# Minibinder substitutions against a hydroxymethyldihydropteridine diphosphokinase

The binder covers a surface of helices, strands and loops on which hydrophobic side chains lie among acidic and basic ones. The target is 2-amino-4-hydroxy-6-hydroxymethyldihydropteridine diphosphokinase, a folate biosynthesis enzyme, from Bacteria candidate phyla. The 90-residue minibinder meets it mainly through binder helices 1 and 3. All structures and binding outcomes here come from computation, and none has been measured.

Target sequence: MKKNITIYLGLGSSLGDKEKIINNAIAEIKKWGENFLVSSFLYSEPWGGVAQNKFLNAVCSFEILENSEMTPEKLLQKIQKLEEKFQRTRSVKWEDRTLDVDILLYGEEKIETLNLIVPHVYILERDFVYEPLLEICKINRSLGDLKKYIFKIRSS

Starting binder: MDLDDAGLSRSDRRLIRRFERRYLSLMRRLRRGRRDEPAESLDRELEDMLNFTRKILERLKAAGNRRLYRIFRRVRRFLARILEFFRRRR

Computed backbone of the complex, before any changes:
């Protein structure tokens, strides 16, 4: 039996029609693999309460075959293209971005490069990431205890 | 990190390697959690690293190195989001 690798992405939107933006992103991400799952959407507060807009957050997952030509680098390229679709501006201001996509987990991979840290650094530290991720993990049952799974990868 | 791109001086390469070392060390400390360090110390180091990326971006722009410039723009975004994430404390 060929082994599947499950990829988990965090989705966030802070500006515009946040639900529409996240749903449009989801429609594209569904094409990237099989057995797509998405969490309930969760609002969170911006830092310091200065901005009036809340972040809308979700987690999604999909599966690829172990022998797929997808690599973490190719996934980052797909993510960058997707993010640029929702932020078609010549500005270099990153706070103008209307869609953020982060790689939370890439199967059992541990990645520590300048442009990619997997498992994601704050995956266990914030409810708006951890709770949607936990929701997905209960559905797909593939990880067992999520915290132990993450600690095992980080220790490897 | 691959630093054989054209346009980088020896001083630029040293600066970037120093950044990489500090960055990866900071990421490992953040993954261990904040039990071993005061929250204010990590916030200050995140701010310092963010300022460090600004300096590197200026050098990469001057050197015309678009590949590394894109990488460090993502690093800057990532650090800014981590700093923002930790400052959402209640």
């Amino acid at each position: 039996m060929k082994k599947n690798i499950t990829i988990y992405l965090g989705l966030g939107s802070s500006l515009g029609d946040k639900e529409k933006i996240i749903n449009n992103a989801i429609a594209e991400i569904k094409k990237w693999g099989e057995n797509f799952l998405v969490s309930s959407f969760l609002y969170s507060e911006p830092w310091g309460g200065v901005a009036q807009n809340k972040f809308l957050n979700a987690v999604c997952s999909f599966e690829i075959l172990e022998n797929s030509e997808m690599t973490p680098e190719k996934l980052l390229q797909k993510i960058q293209k997707l993010e640029e679709k929702f932020q078609r501006t010549r500005s270099v201001k990153w706070e103008d971005r209307t869609l953020d996509v982060d790689i939370l987990l890439y199967g059992e991979e541990k990645i520590e490069t300048l442009n990619l840290i997997v498992p994601h650094v704050y995956i266990l530290e914030r409810d708006f990431v951890y709770e949607p991720l936990l929701e997905i993990c209960k559905i797909n049952r593939s990880l067992g205890d999520l915290k132990k799974y993450i600690f095992k990868i980080r220790s490897s | 990190m691959d630093l054989d791109d054209a346009g980088l001086s020896r001083s630029d390469r040293r600066l970037i390697r120093r950044f990489e070392r500090r960055y990866l060390s900071l990421m490992r400390r953040l993954r261990r959690g904040r039990r071993d360090e005061p929250a204010e110390s990590l916030d200050r180091e995140l701010e310092d690293m963010l300022n460090f990326t600004r300096k590197i971006l200026e050098r990469l722009k001057a050197a015309g190195n678009r590949r590394l410039y894109r990488i460090f723009r993502r690093v800057r975004r990532f650090l800014a989001r981590i700093l923002e994430f930790f400052r959402r404390r209640r």

Each step makes one substitution in the current lead, initially the starting binder, and is compared with that lead.

## The ends of binder helices 1 and 3

Step 1 is R31F, replacing a helix 1 arginine that forms a salt bridge with target E112 but lies near the like charge of K110. The calculation disfavors it, and the variant has no reliable pose. A rigid ring may fit poorly here while also giving up the salt bridge.

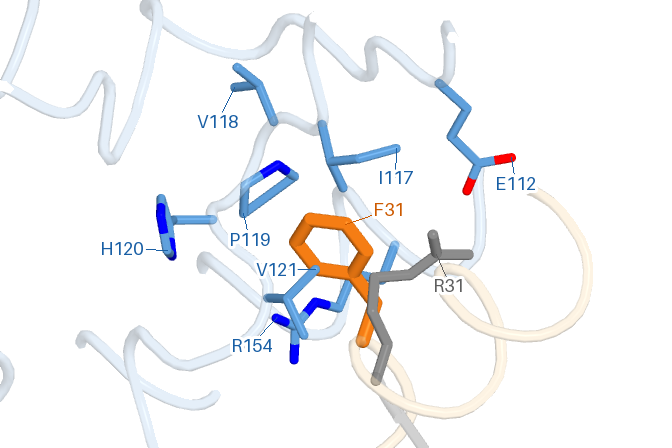
R31F overlaid on the earlier pose near target E112, V121 and R154, with the old side chain gray, the new one orange and target residues blue. Here and below, any dashes link polar atoms that lie close in one sampled model; only those that persist from model to model count as bonds in the text.

Step 2, R87Q, alters a helix 3 residue resting against target W47. Predicted binding is essentially unchanged, so the substitution is not kept. Glutamine makes no lasting contact, suggesting that this arginine contributes little.

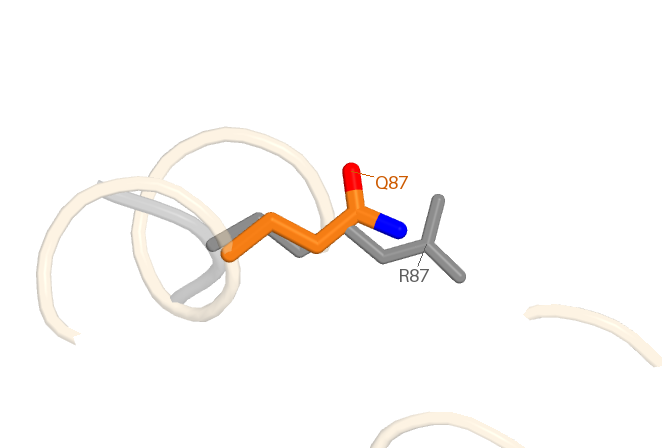
R87Q, with the old binder overlaid on the new pose and no target residue close enough to draw.

In step 3, L30F enlarges a helix 1 side chain that only grazes target V121. The calculation is indifferent, and leucine stays. The ring finds no consistent partner, although binder R31 gains a hydrogen bond to the backbone of target P119.

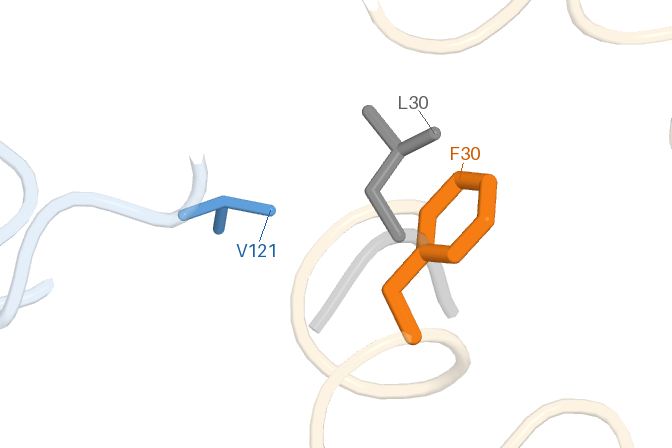
L30F beside target V121.

Step 4 tries R31K at the arginine between target E112 and K110. Predicted binding holds level, and the lead is retained. Lysine keeps the E112 salt bridge and lies against target V121, so one flexible cation apparently substitutes for another.

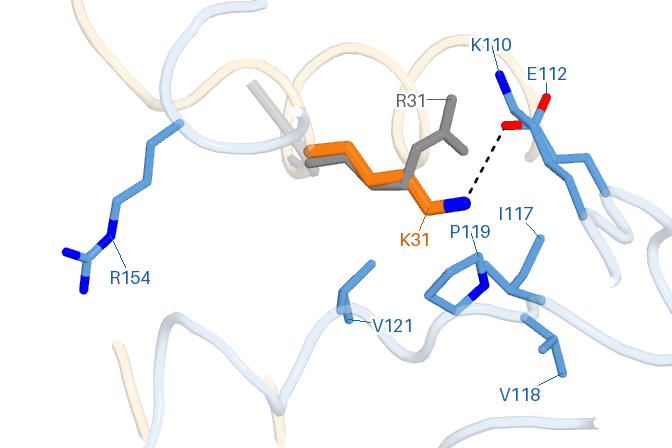
R31K near target K110, E112 and V121.

## Around target L114

Step 5 introduces V75W in helix 3, where valine touches target L114. This is predicted to diminish binding, and no dependable pose emerges. Tryptophan is probably too large for a spot where several binder side chains converge on one leucine.

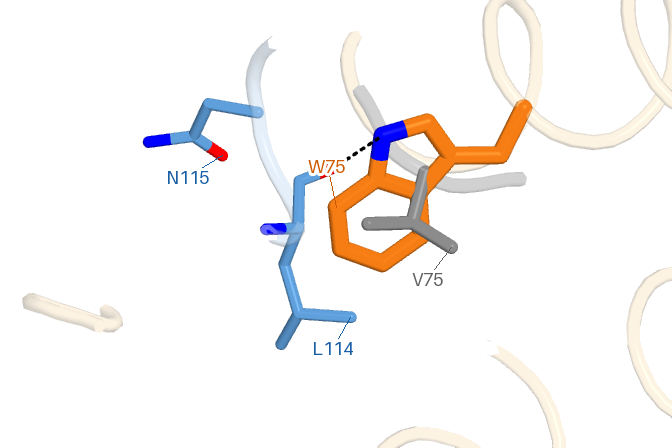
V75W beside target L114 and N115.

Step 6, E20W, replaces a helix 1 glutamate that also rests on target L114. The substitution is disfavored by the calculation, leaving the binder's placement uncertain. The indole may crowd the target loop, or the loss of a polar side chain may matter.

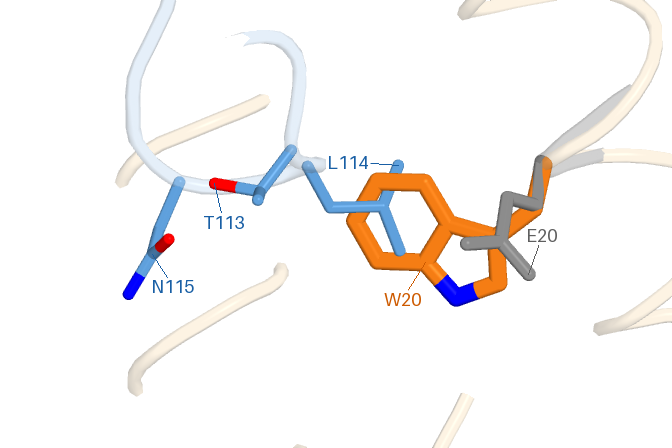
E20W overlaid on the earlier pose near target T113, L114 and N115.

In step 7, Y23W exchanges another helix 1 neighbor of target L114. The calculation shows no clear preference, and tyrosine remains. Tryptophan touches target L114 and I117 and hydrogen-bonds to the T113 backbone, while binder R81 reaches target W47. These gains may be offset by losses: binder E20 leaves target L114, binder L24 leaves T113, and binder R28 loses its E112 salt bridge.

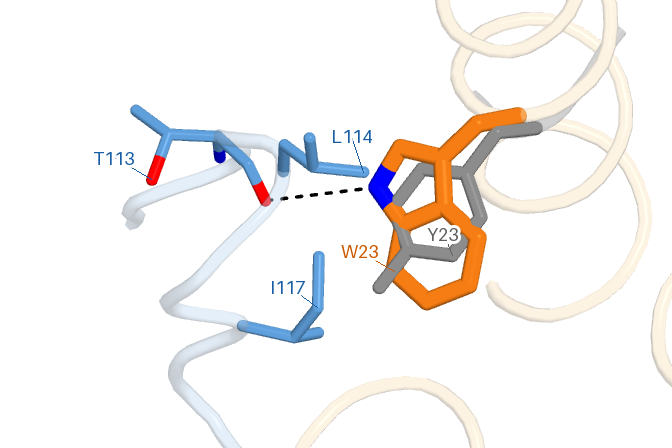
Y23W with target T113, L114 and I117.

Step 8 makes I71F in helix 3, where isoleucine contacts target L114 and N115. The calculation disfavors the variant and cannot place it reliably. As at binder position 75, an aromatic ring seems to fit less well than a compact aliphatic group.

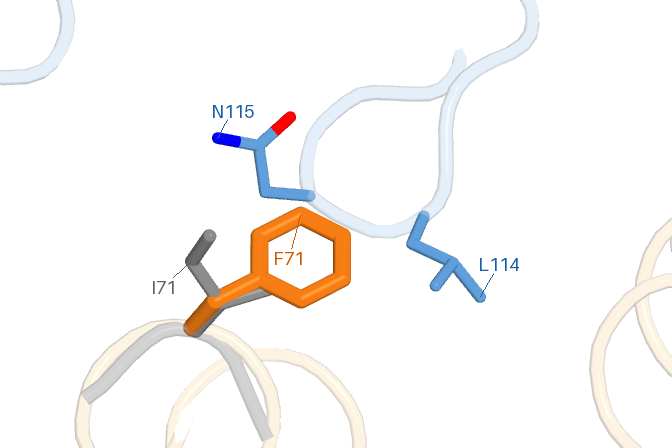
I71F overlaid on the earlier pose beside target L114 and N115.

Step 9, L24N, changes a helix 1 leucine lying against target E112 and T113. Predicted binding diminishes, with no well-defined pose. Asparagine offers less nonpolar surface and supports helices less well, either of which could be responsible. The starting binder remains the current lead.

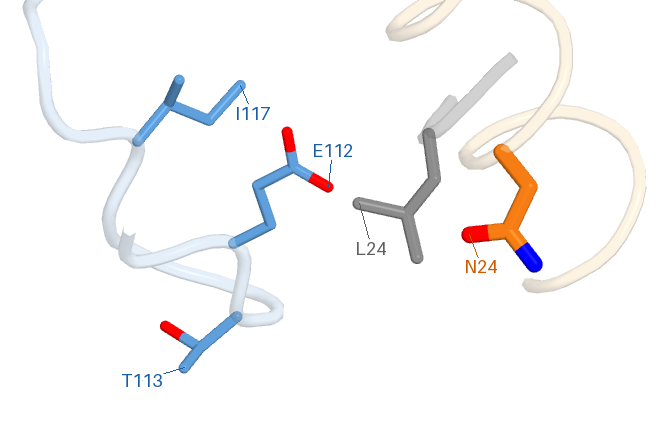
L24N near target E112, T113 and I117.

## The target face from W47 to Y122

Step 10 trims helix 3 with R88A, removing an arginine that just brushes target E45 and W47. Predicted binding is much the same, and the substitution is set aside. Alanine has no persistent contact, so the original ones appear dispensable.

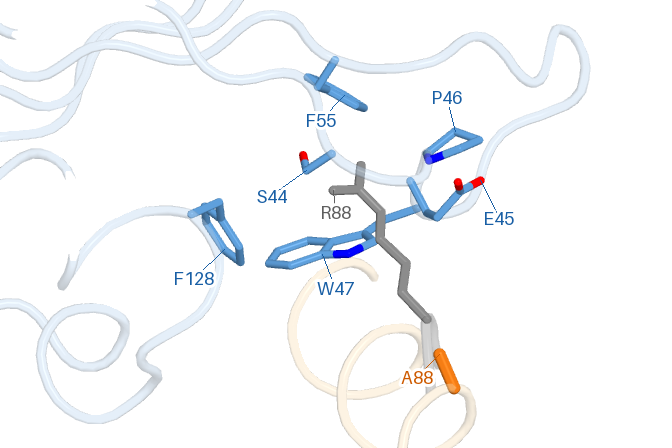
R88A near target E45, P46 and W47.

Step 11 is F78N, at a helix 3 phenylalanine that sits against target I117, H120 and V121. It is predicted to boost binding greatly and becomes the current lead. Asparagine hydrogen-bonds to target Y122, and salt bridges appear between binder R81 and target D100 and between binder R89 and target E125. The smaller polar residue may let helix 3 settle closer to the acidic surface, outweighing the lost hydrophobic contact.

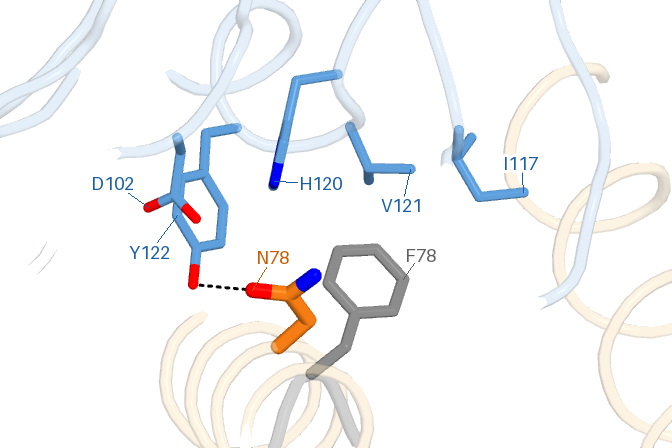
F78N among target D102, I117, H120, V121 and Y122.

## The interface margins and target R154

Step 12, G33A, modifies a binder loop glycine in marginal contact with target R154. The calculation is neutral, and glycine is retained. The backbones of binder A33 and R31 hydrogen-bond to R154, and binder R81 bonds to target N57. Binder R73 moves away from the like charge of target R97, but the salt bridge from binder R89 to target E125 disappears, so the changes may cancel.

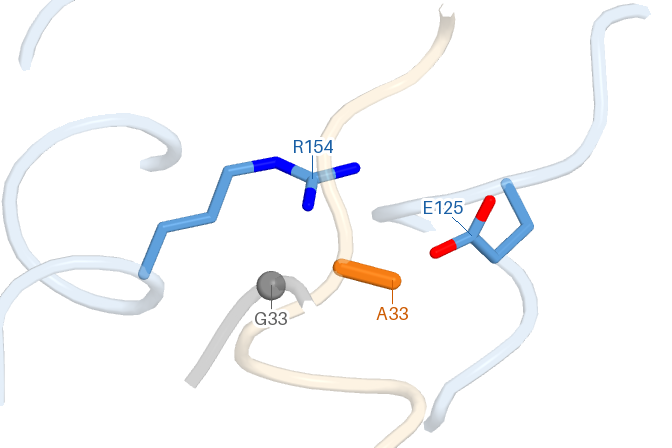
G33A near target E125 and R154.

In step 13, K61N replaces a helix 2 lysine that leans on target W94. Predicted binding barely moves, and the lead stands. Both that contact and binder R89's salt bridge to target E125 are lost, implying that neither is essential.

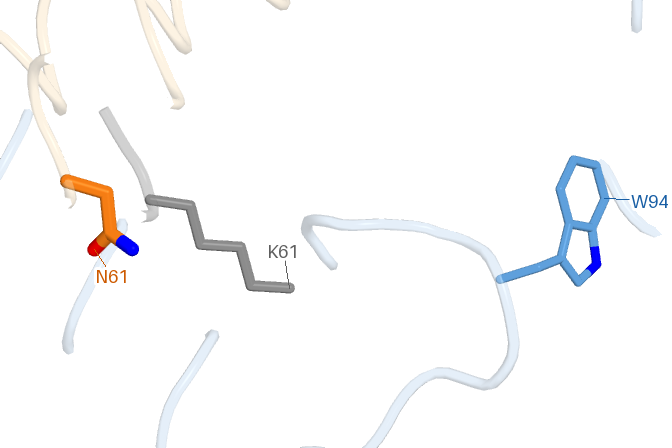
K61N beside target W94.

Step 14 tests R31M. In the current lead, this arginine pairs with target E112 and touches I153 and the similarly charged K110. The calculation strongly favors the substitution, which joins N78 in a new lead. Methionine nestles among target P119, V121, I123, L124, I153 and R154, and its backbone hydrogen-bonds to R154. Binder L24 adds contacts with target E112 and I117, and binder R28 packs against E112, while binder R70 loses a salt bridge to target E84.

A flexible, uncharged chain can plausibly enter this largely hydrophobic pocket, which charged lysine and rigid phenylalanine would suit less well. Those two were tried before F78N, however, so the comparison is imperfect.

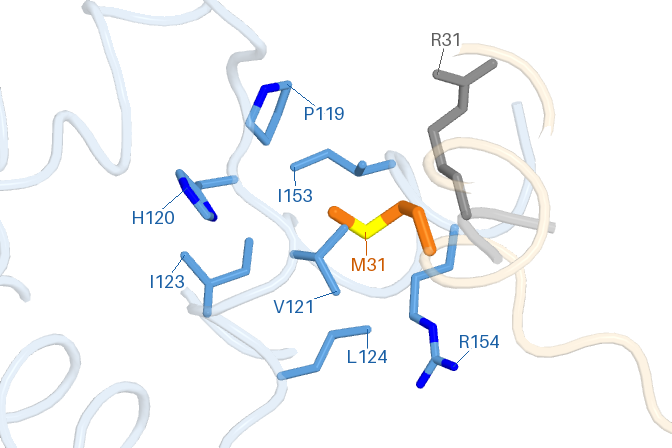
R31M among target P119, V121, I123, L124, I153 and R154.

## The target's K110 to N115 segment

Step 15 places F72D in helix 3, where phenylalanine covers target L114. It is predicted to diminish binding sharply, and no credible pose remains. A carboxylate is a poor partner for leucine, and losing the ring may also loosen the binder's own core.

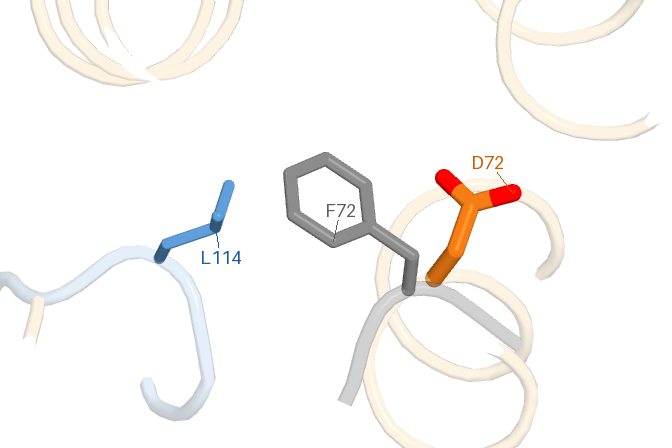
F72D beside target L114.

Step 16, R32Y, changes a helix 1 arginine that scarcely reaches target R154. The calculation neither favors nor disfavors it, and it is not adopted. Tyrosine lies against target K110 and I153, and binder V75 regains target L114, but binder M31 loses target P119, perhaps an even trade.

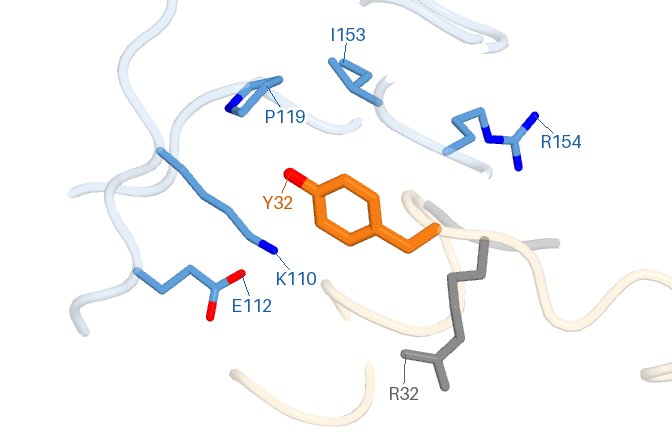
R32Y near target K110, I153 and R154.

In step 17, M1Q replaces the binder's first residue, which has no stable target contact in the current lead. The substitution is disfavored by the calculation and discarded. Glutamine touches target T113, while binder M31 loses target P119 and I123 and binder R87 loses target W47. The contacts do not explain these distant effects.

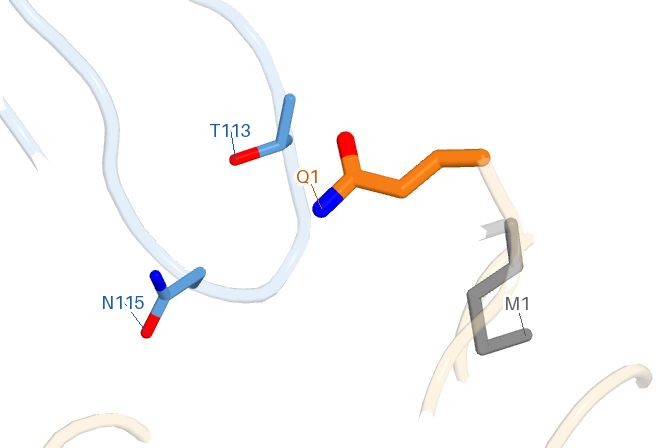
M1Q near target T113 and N115.

## The complete interface

The best design overall is the lead from step 14, carrying F78N and R31M. Its predicted binding is far better than that of the starting binder, and its interface is modelled with confidence.

Final binder: MDLDDAGLSRSDRRLIRRFERRYLSLMRRLMRGRRDEPAESLDRELEDMLNFTRKILERLKAAGNRRLYRIFRRVRRNLARILEFFRRRR

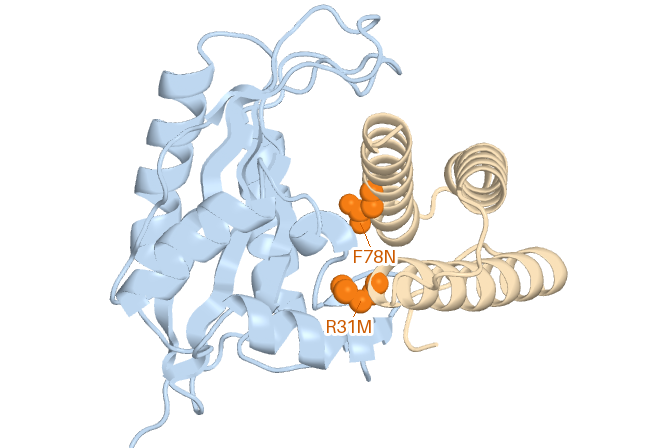
The final complex, with the target pale blue, the binder pale orange and the side chains that differ from the start as orange spheres.

The predictions favor a flexible hydrophobic residue at binder position 31, where methionine occupies the pocket around target V121, I123, L124 and I153. At binder position 78 they favor asparagine, a small polar partner for target Y122, over phenylalanine. Nearby, binder R74, R77 and R81 pair with the acidic patch of target E83, D100 and D102, although these arginines were never varied.

Around target L114 and its neighbors, the predictions favor keeping the close, mostly nonpolar fit of binder F19, E20, Y23, L24, I71 and F72. They argue against larger aromatic residues at binder positions 20, 71 and 75, phenylalanine at 31, asparagine at 24, glutamine at 1 and especially aspartate at 72. Binder positions 23, 30, 32, 33, 61, 87 and 88 tolerate the substitutions tried without a predicted gain, so an added contact alone is no sign of a better design.